# Fitting a nanobody to a molluscan ADF-H domain

How can a binder grip a surface where charged side chains sit beside small nonpolar patches? This site on an ADF-H domain-containing protein from Mollusca poses that problem. A proline and an isoleucine offer hydrocarbon to cover, while their acidic and basic neighbours need water or a polar partner.

Target sequence: MASGVAVSDECIRVYDEIKMGHQWLYIIYRVSEDLRTIIVEEKAGHDKTYQDFVARLKQAEAKRQCRYAVFDVRFIQNDVPQERLAFFLWSPDMATIKQKMIYTSSKQALRNKMRGIHAEIQCTEDSDLTMSNILERICSKYT

Starting nanobody: DVQLVESGGGLVQPGGSLRLSCAASESNFSGYIMAWYRQGPGEQRELVAVIFSSGVTIYADSVKGRFTISRDNAKNMVYLLMSNLRPEDTAVYYCNRAADGPWGQGTQVTVSS

This is the structural model for those sequences.
């Protein structure tokens, strides 16, 4: 492990729920306050929206913190409807240096537990979080 | 390996309603995205309505507010309730697993002016 941060068993269980059953719209992960463990912060059902997801990321930004997330992106391409899991590293510019360092160094430990991610997206500012930008990155990754 | 049988089409007056049905012979039906497509005379097949495995629905702009897609996973059925029908809705309607695999025969919907 690059940082030595552990991944909680709940992170794996909840990821399997979104991957296998599309049970959740999104999952938000964070590093615990003692900086030793990646934990699930929130799992949200399909009654929520992308705007609700962005609002949760902005709450972390207000605390100068990073987050990881998985979002179940639904779209239509060439008249074919699709569902794709996108992994987010939310690393806002105002996050502390310590936050940015621990999230960057711990990412691979979490990602190693997440088979079936179609795109990994790093976001640092509001313009990175528009749905049109996310869709471009998901669709272009399969060329 | 998947059979999809559409039914419920017919001749209807403008402003009328029809309910289309799709029977699927799929063992893991609840895990699939299901969709209705249509093909008008001399036109390419186009997507009309989608129901995702989560139950979320999406519609083509031309039918939004008039058509409703639904599914019954216990019966392996997909439905399309069509209301306020217009002559331009005239087409053969097909259900499909997100344009995957073989197409059925479809069901003809004719809206007379």
């Amino acid at each position: 492990m690059a940082s030595g941060v552990a991944v909680s068993d709940e992170c794996i269980r909840v990821y399997d729920e979104i991957k296998m059953g599309h049970q959740w719209l999104y999952i938000i992960y964070r590093v615990s306050e003692d900086l030793r463990t990646i934990i699930v912060e929130e799992k949200a059902g399909h009654d929520k929206t992308y705007q609700d997801f962005v609002a949760r990321l902005k709450q972390a930004e207000a605390k100068r913190q990073c987050r990881y997330a998985v979002f179940d992106v639904r779209f239509i391409q060439n008249d074919v409807p699709q569902e794709r899991l996108a992994f987010f590293l939310w690393s806002p510019d105002m996050a502390t240096i310590k936050q940015k360092m621990i999230y960057t160094s711990s990412k691979q430990a979490l990602r190693n537990k997440m088979r079936g991610i179609h795109a990994e997206i790093q976001c640092t500012e509001d313009s990175d979080l528009t749905m049109s930008n996310i869709l471009e990155r998901i669709c272009s990754k399969y060329t | 390996d998947v059979q999809l049988v559409e039914s419920g089409g017919g001749l209807v007056q403008p402003g009328g309603s029809l309910r289309l049905s799709c029977a699927a012979s799929e063992s893991n039906f609840s895990g699939y995205i299901m969709a209705w497509y249509r093909q008008g005379p001399g036109e390419q097949r186009e997507l009309v309505a989608v129901i995702f495995s989560s139950g979320v629905t999406i519609y083509a702009d031309s039918v939004k507010g008039r058509f409703t897609i639904s599914r019954d996973n216990a019966k392996n059925m997909v439905y399309l309730l069509m209301s306020n029908l217009r002559p331009e809705d005239t087409a053969v309607y097909y259900c499909n697993r997100a344009a995957d695999g073989p197409w059925g025969q479809g069901t003809q919907v004719t809206v007379s002016s």

All structures and outcomes here are computed rather than measured, so real binding may differ. Residues are numbered sequentially along each chain, not by an antibody scheme.

At the start, the binder's Ile33, Val50, Phe52 and Ala98 gather around Pro81 on a target strand. Binder framework residues Tyr37 and Leu47 hydrogen-bond to Asp79 in a target loop, while CDR2 reaches the target's His46, Arg74, Ile76 and Glu83. Each step alters the current lead, meaning the best design so far, and is judged against it.

## Step 1: S30G+S53L

The binder's Ser30, in CDR1, has no steady target contact, while Ser53, in CDR2, hydrogen-bonds to target Glu83. What happens when they become glycine and leucine?

Result: The pair is expected to help, and both replacements carry forward. Leu53 rests against target His22 and bonds to Glu83 through its backbone. Binder Ser54 gains backbone and side-chain hydrogen bonds to Glu83, and Phe52 now touches target Gln82. Leucine may add packing while its neighbour satisfies the carboxylate, but neither replacement is tested alone.

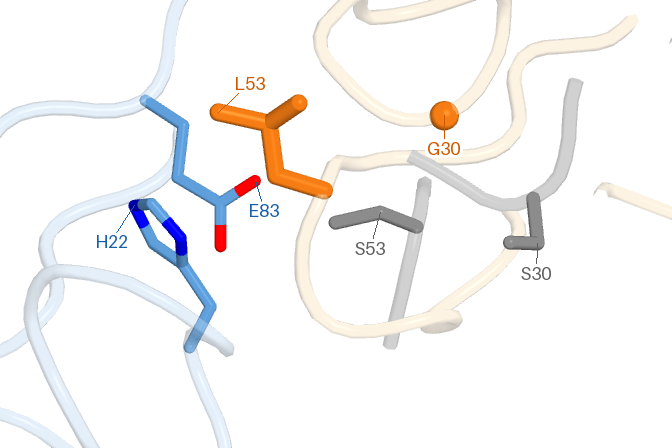
S30G+S53L with target His22 and Glu83, showing old side chains in gray, new ones in orange and target residues in blue. Only one of the repeated predictions is pictured each time, with dashes for its possible hydrogen bonds; the text goes by what most predictions agree on, which may be fewer bonds.

## Step 2: F52Y

In CDR2, Phe52 lies against the target's Arg74, Pro81, Gln82 and Glu83. How does adding a hydroxyl to its ring affect the design?

Result: Tyrosine is expected to hurt badly, so Phe52 stays. No reliable binding arrangement emerges. The ring may fit too closely to accommodate an extra polar group.

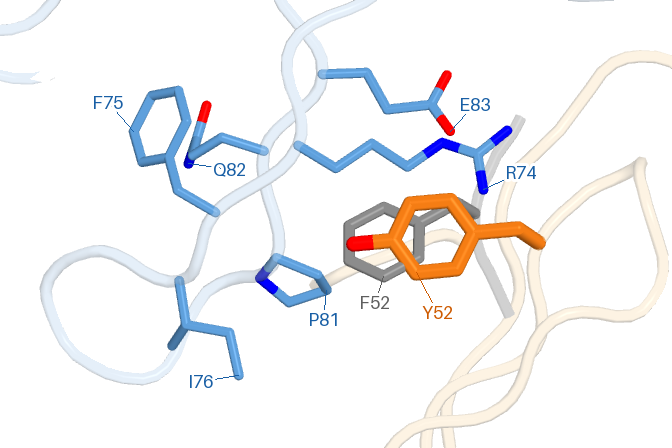
F52Y among target residues including Arg74, Pro81, Gln82 and Glu83.

## Step 3: S54H

Ser54 of CDR2 touches target His22 and His46 and hydrogen-bonds to Glu83. What does histidine do in its place?

Result: The current lead keeps serine, as histidine is expected to hurt greatly. His54 bonds to the backbone of target His22 and contacts His22, Gln23 and His46. However, binder positions 53 and 54 lose their hydrogen bonds to Glu83, Ile33 parts from Glu83, and Phe52 from Gln82. The new contacts apparently cannot repay the disruption around the target's carboxylate.

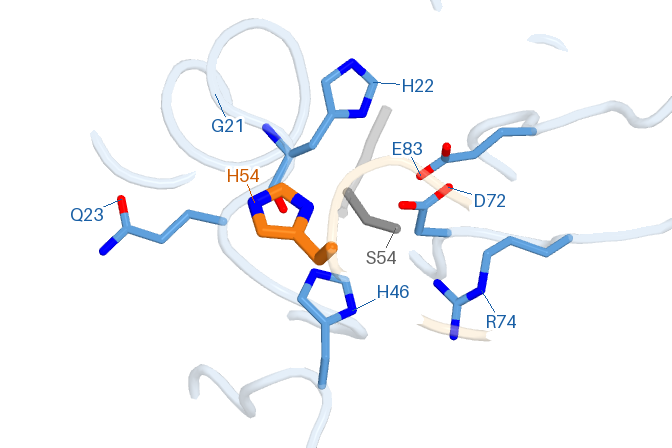
S54H with nearby target residues, including His22, Gln23, His46 and Glu83.

## Step 4: I33G

The CDR1 residue Ile33 lies along target Pro81, Gln82 and Glu83. What follows when glycine removes its side chain?

Result: This is expected to hurt severely and is dropped. The nanobody can no longer be placed with confidence. Glycine probably leaves the target strand uncovered and may also loosen the binder's backbone.

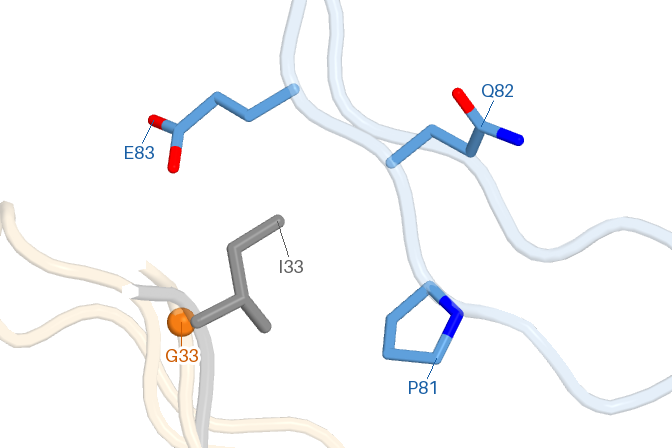
I33G overlaid on the earlier design's pose, with target Pro81, Gln82 and Glu83.

## Step 5: S54R

Binder Ser54 sits against target His22 and His46 while bonding to the acidic Glu83. How does a positively charged arginine fare here?

Result: Arginine is expected to hurt a great deal, leaving the current lead unchanged. The modelled complex is too uncertain to show contacts. Opposite charges pair well only when geometry allows, and this long side chain probably cannot reproduce serine's close approach.

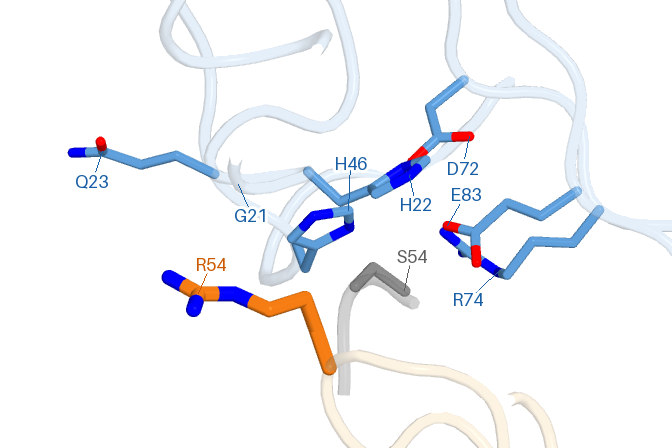
S54R near target residues including His22, His46, Asp72 and Glu83.

## Step 6: V50M

Val50, in CDR2, touches target Pro81. What is the effect of methionine, also nonpolar but longer and more flexible?

Result: Valine stays, because methionine is expected to hurt sharply. No convincing complex is predicted. A compact, branched side chain may meet the rigid proline ring in a way that a longer one cannot.

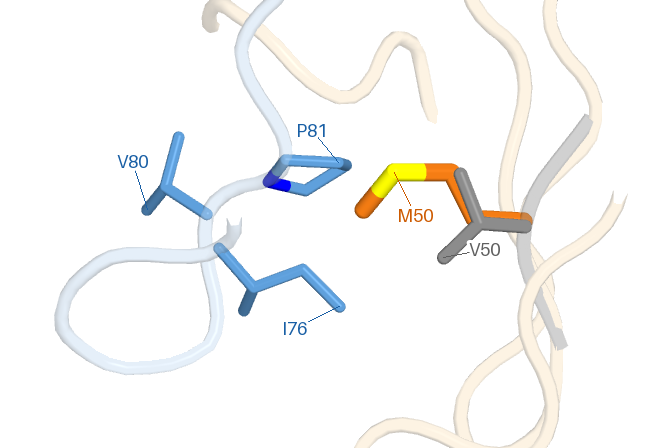
V50M superimposed on the earlier design's pose, with target Ile76, Val80 and Pro81.

## Step 7: S54E

Binder Ser54 contacts target His22, His46 and Glu83, with Arg74 nearby. What if it becomes a negatively charged glutamate?

Result: The replacement is expected to hurt heavily and is set aside, with no dependable pose to inspect. Repulsion from Glu83 could contribute. Since histidine and arginine also fare poorly, the likelier common cause is the loss of a small hydrogen-bond donor.

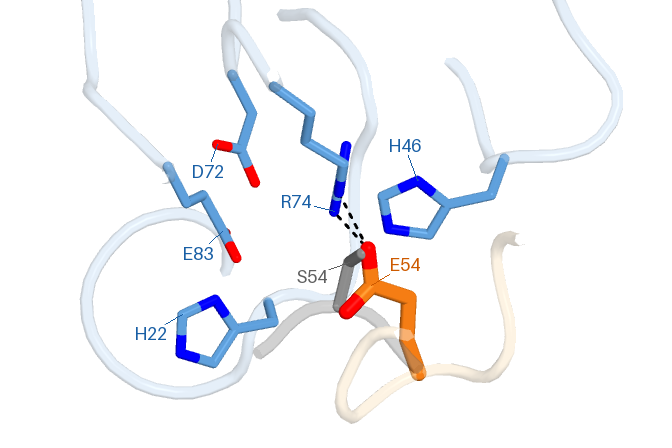
S54E with target His22, His46, Asp72, Arg74 and Glu83.

## Step 8: A98F

From CDR3, Ala98 touches target Pro81. How does the design respond when its methyl group grows into a phenylalanine side chain?

Result: Phenylalanine is expected to hurt greatly, so alanine remains. The binder's position on the target becomes uncertain. With several binder side chains already around Pro81, there may be no room for a ring.

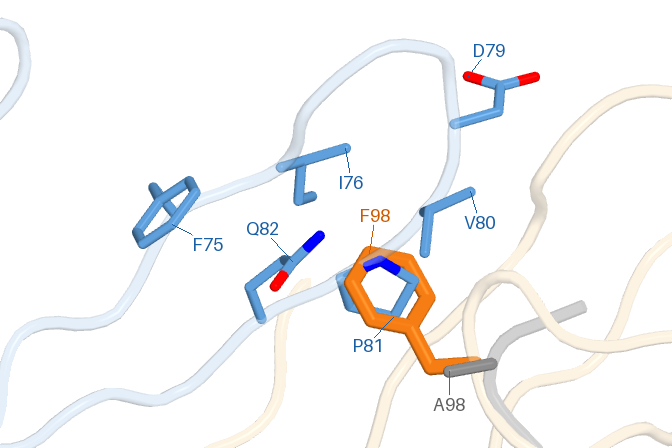
A98F laid onto the earlier design's pose, with target residues including Asp79, Val80 and Pro81.

## Step 9: T57I

Thr57 belongs to CDR2 but makes no consistent contact with the target. What comes of replacing it with isoleucine?

Result: Isoleucine is expected to help, and it joins the current lead. It has no steady target contact either, so contacts do not explain the gain. One possibility is that it supports the shape of CDR2.

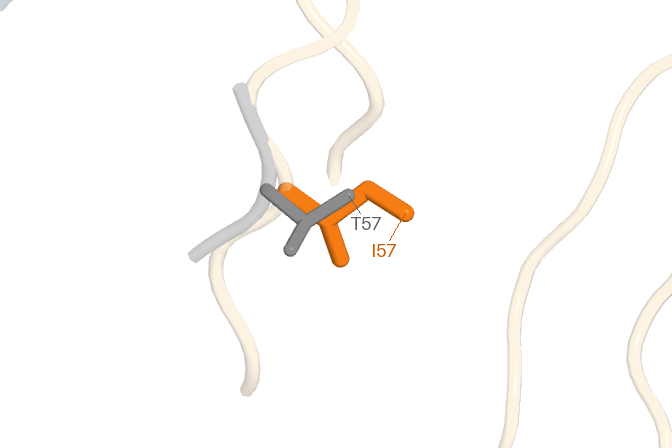
T57I, with no target residue close enough to be drawn.

## Step 10: I33M

In the current lead, binder Ile33 rests on target Pro81 and Gln82. How does methionine, similar in size but unbranched, compare?

Result: It is expected to hurt badly, and Ile33 is retained. The prediction settles on no trustworthy arrangement. Taken with the glycine variant, this suggests that the strand needs isoleucine's shape as well as its nonpolar bulk.

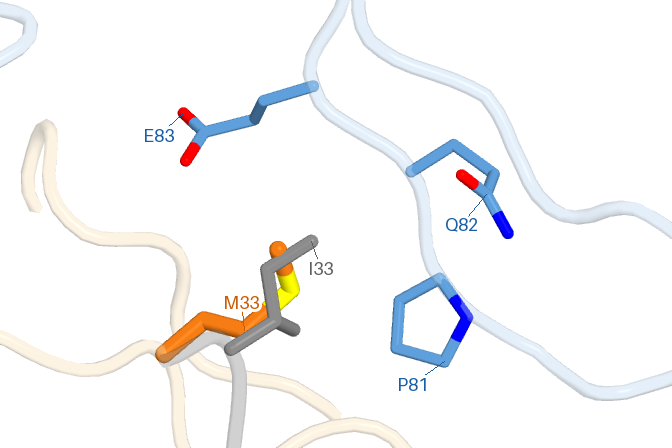
I33M beside target Pro81, Gln82 and Glu83.

## Step 11: V50N

Binder Val50 presents hydrocarbon to target Pro81. What happens when asparagine puts an amide there?

Result: Expected to hurt severely, asparagine is not adopted. The complex cannot be modelled confidently. Proline's ring offers an amide no hydrogen-bond partner, so this variant and the methionine one suggest a position that must be both compact and nonpolar.

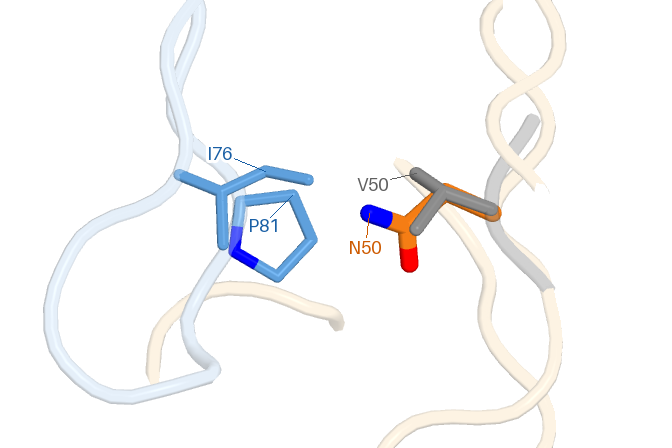
V50N overlaid on the earlier design's pose, with target Ile76 and Pro81.

## Step 12: S54V

Binder Ser54 now touches target His46 and still bonds to Glu83 through backbone and side chain. What does the fairly small, nonpolar valine do here?

Result: Serine holds its place, since valine is expected to hurt a great deal. No clear binding mode appears. Valine lacks the hydroxyl and adds a branch, and either could disturb the close pairing with Glu83.

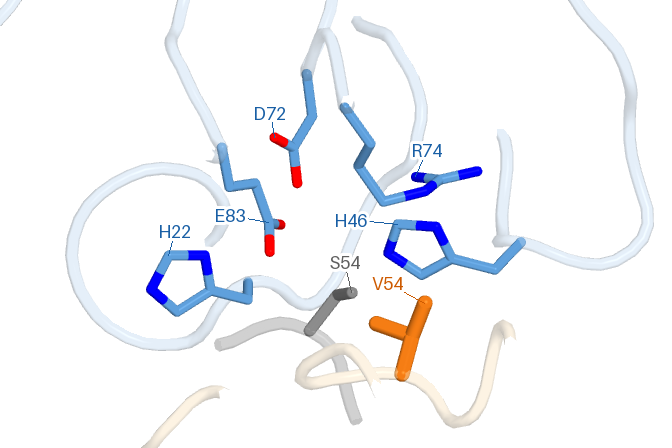
S54V with target His22, His46, Asp72, Arg74 and Glu83.

## Step 13: F52Q+S54N

Binder Phe52 spans target Arg74, Pro81, Gln82 and Glu83, while Ser54 meets His46 and bonds to Glu83. What follows when both become amides?

Result: Together they are expected to hurt heavily, and neither carries forward. The binder has no reliable placement. Lost ring packing, altered hydrogen-bond geometry or both could be responsible, and this step cannot separate them.

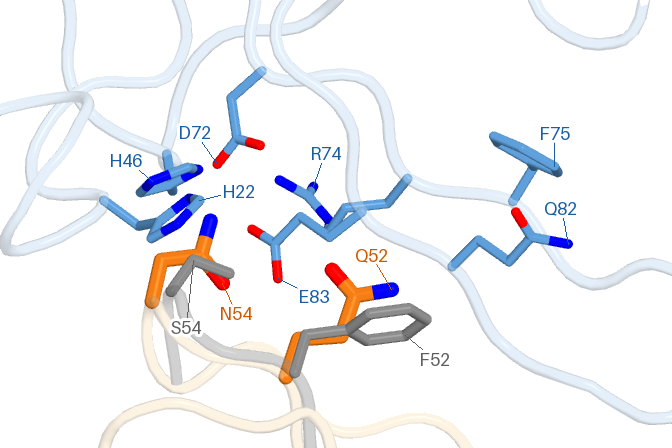
F52Q+S54N on the earlier design's pose, with target residues including His46, Arg74, Gln82 and Glu83.

## Step 14: F52A

Binder Phe52 covers target Arg74 and the stretch from Pro81 to Glu83. What is the effect of trimming it to alanine?

Result: Removing the ring is expected to hurt greatly, so the current lead stands. The predicted complex is again uncertain. Alanine probably leaves a gap, and the tyrosine variant suggests that the ring filling it should also be nonpolar at its tip.

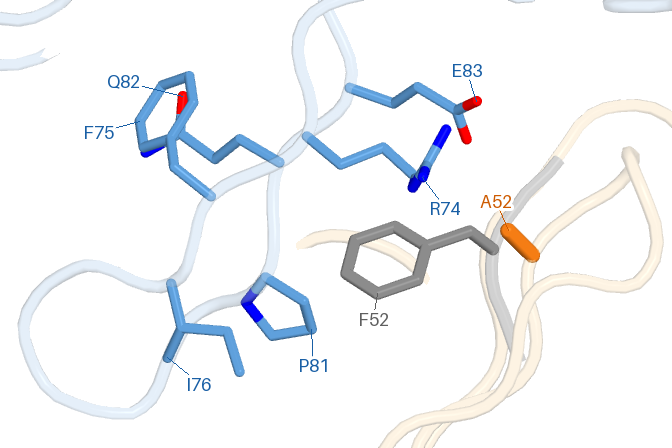
F52A superimposed on the earlier design's pose, with target residues including Arg74, Pro81 and Glu83.

## Step 15: I58D

Ile58, in CDR2, only grazes target Ile76. How does a charged aspartate fare in its place?

Result: Aspartate is expected to help and is kept. It too merely brushes Ile76, so the contacts leave the gain unexplained. A position largely open to water might simply suit a polar side chain.

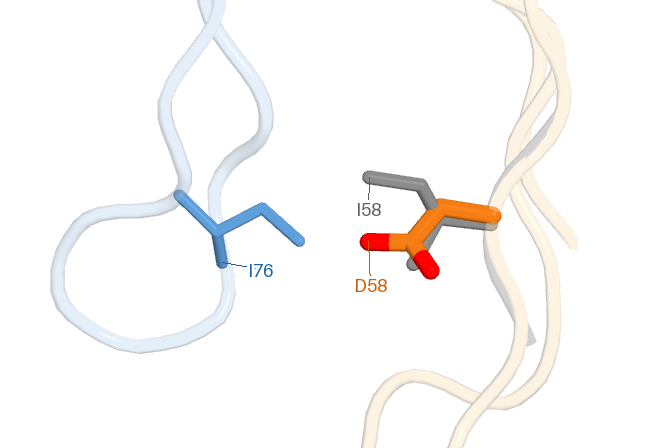
I58D beside target Ile76.

## The final design

The best design combines S30G+S53L+T57I+I58D and is predicted to be far better than the start, with a confidently modelled interface.

Final sequence: DVQLVESGGGLVQPGGSLRLSCAASESNFGGYIMAWYRQGPGEQRELVAVIFLSGVIDYADSVKGRFTISRDNAKNMVYLLMSNLRPEDTAVYYCNRAADGPWGQGTQVTVSS

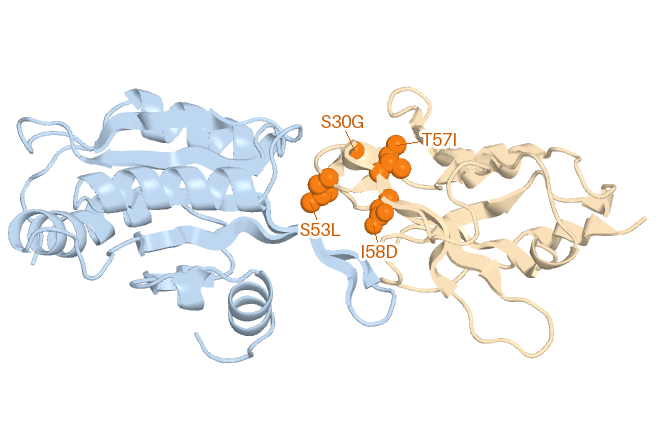
The whole final complex, with the target pale blue, the binder pale orange and side chains that differ from the start as orange spheres.

## What this target wants from a binder

The predictions favor a closely fitted nonpolar cluster around target Pro81. The binder supplies branched Ile33, compact Val50, the plain aromatic ring of Phe52 and small Ala98.

At target Glu83, they favor a small hydroxyl side chain at binder position 54, supported by backbone hydrogen bonds from positions 53 and 54. Leu53 also covers target His22, though its benefit is seen only together with Gly30.

Binder Tyr37 and Leu47 hold target Asp79, Leu47 also meets Ile76, and Val56 lies against His46 and Arg74. These binder positions are never varied, so their ideal side chains are unknown.

The predictions argue against removing or reshaping the side chains around Pro81, adding polarity at binder positions 50 or 52, and putting anything bulkier than serine at 54. They favor preserving that core and adjusting its edges, where binder Ile57 and Asp58 are each expected to help with little or no target contact.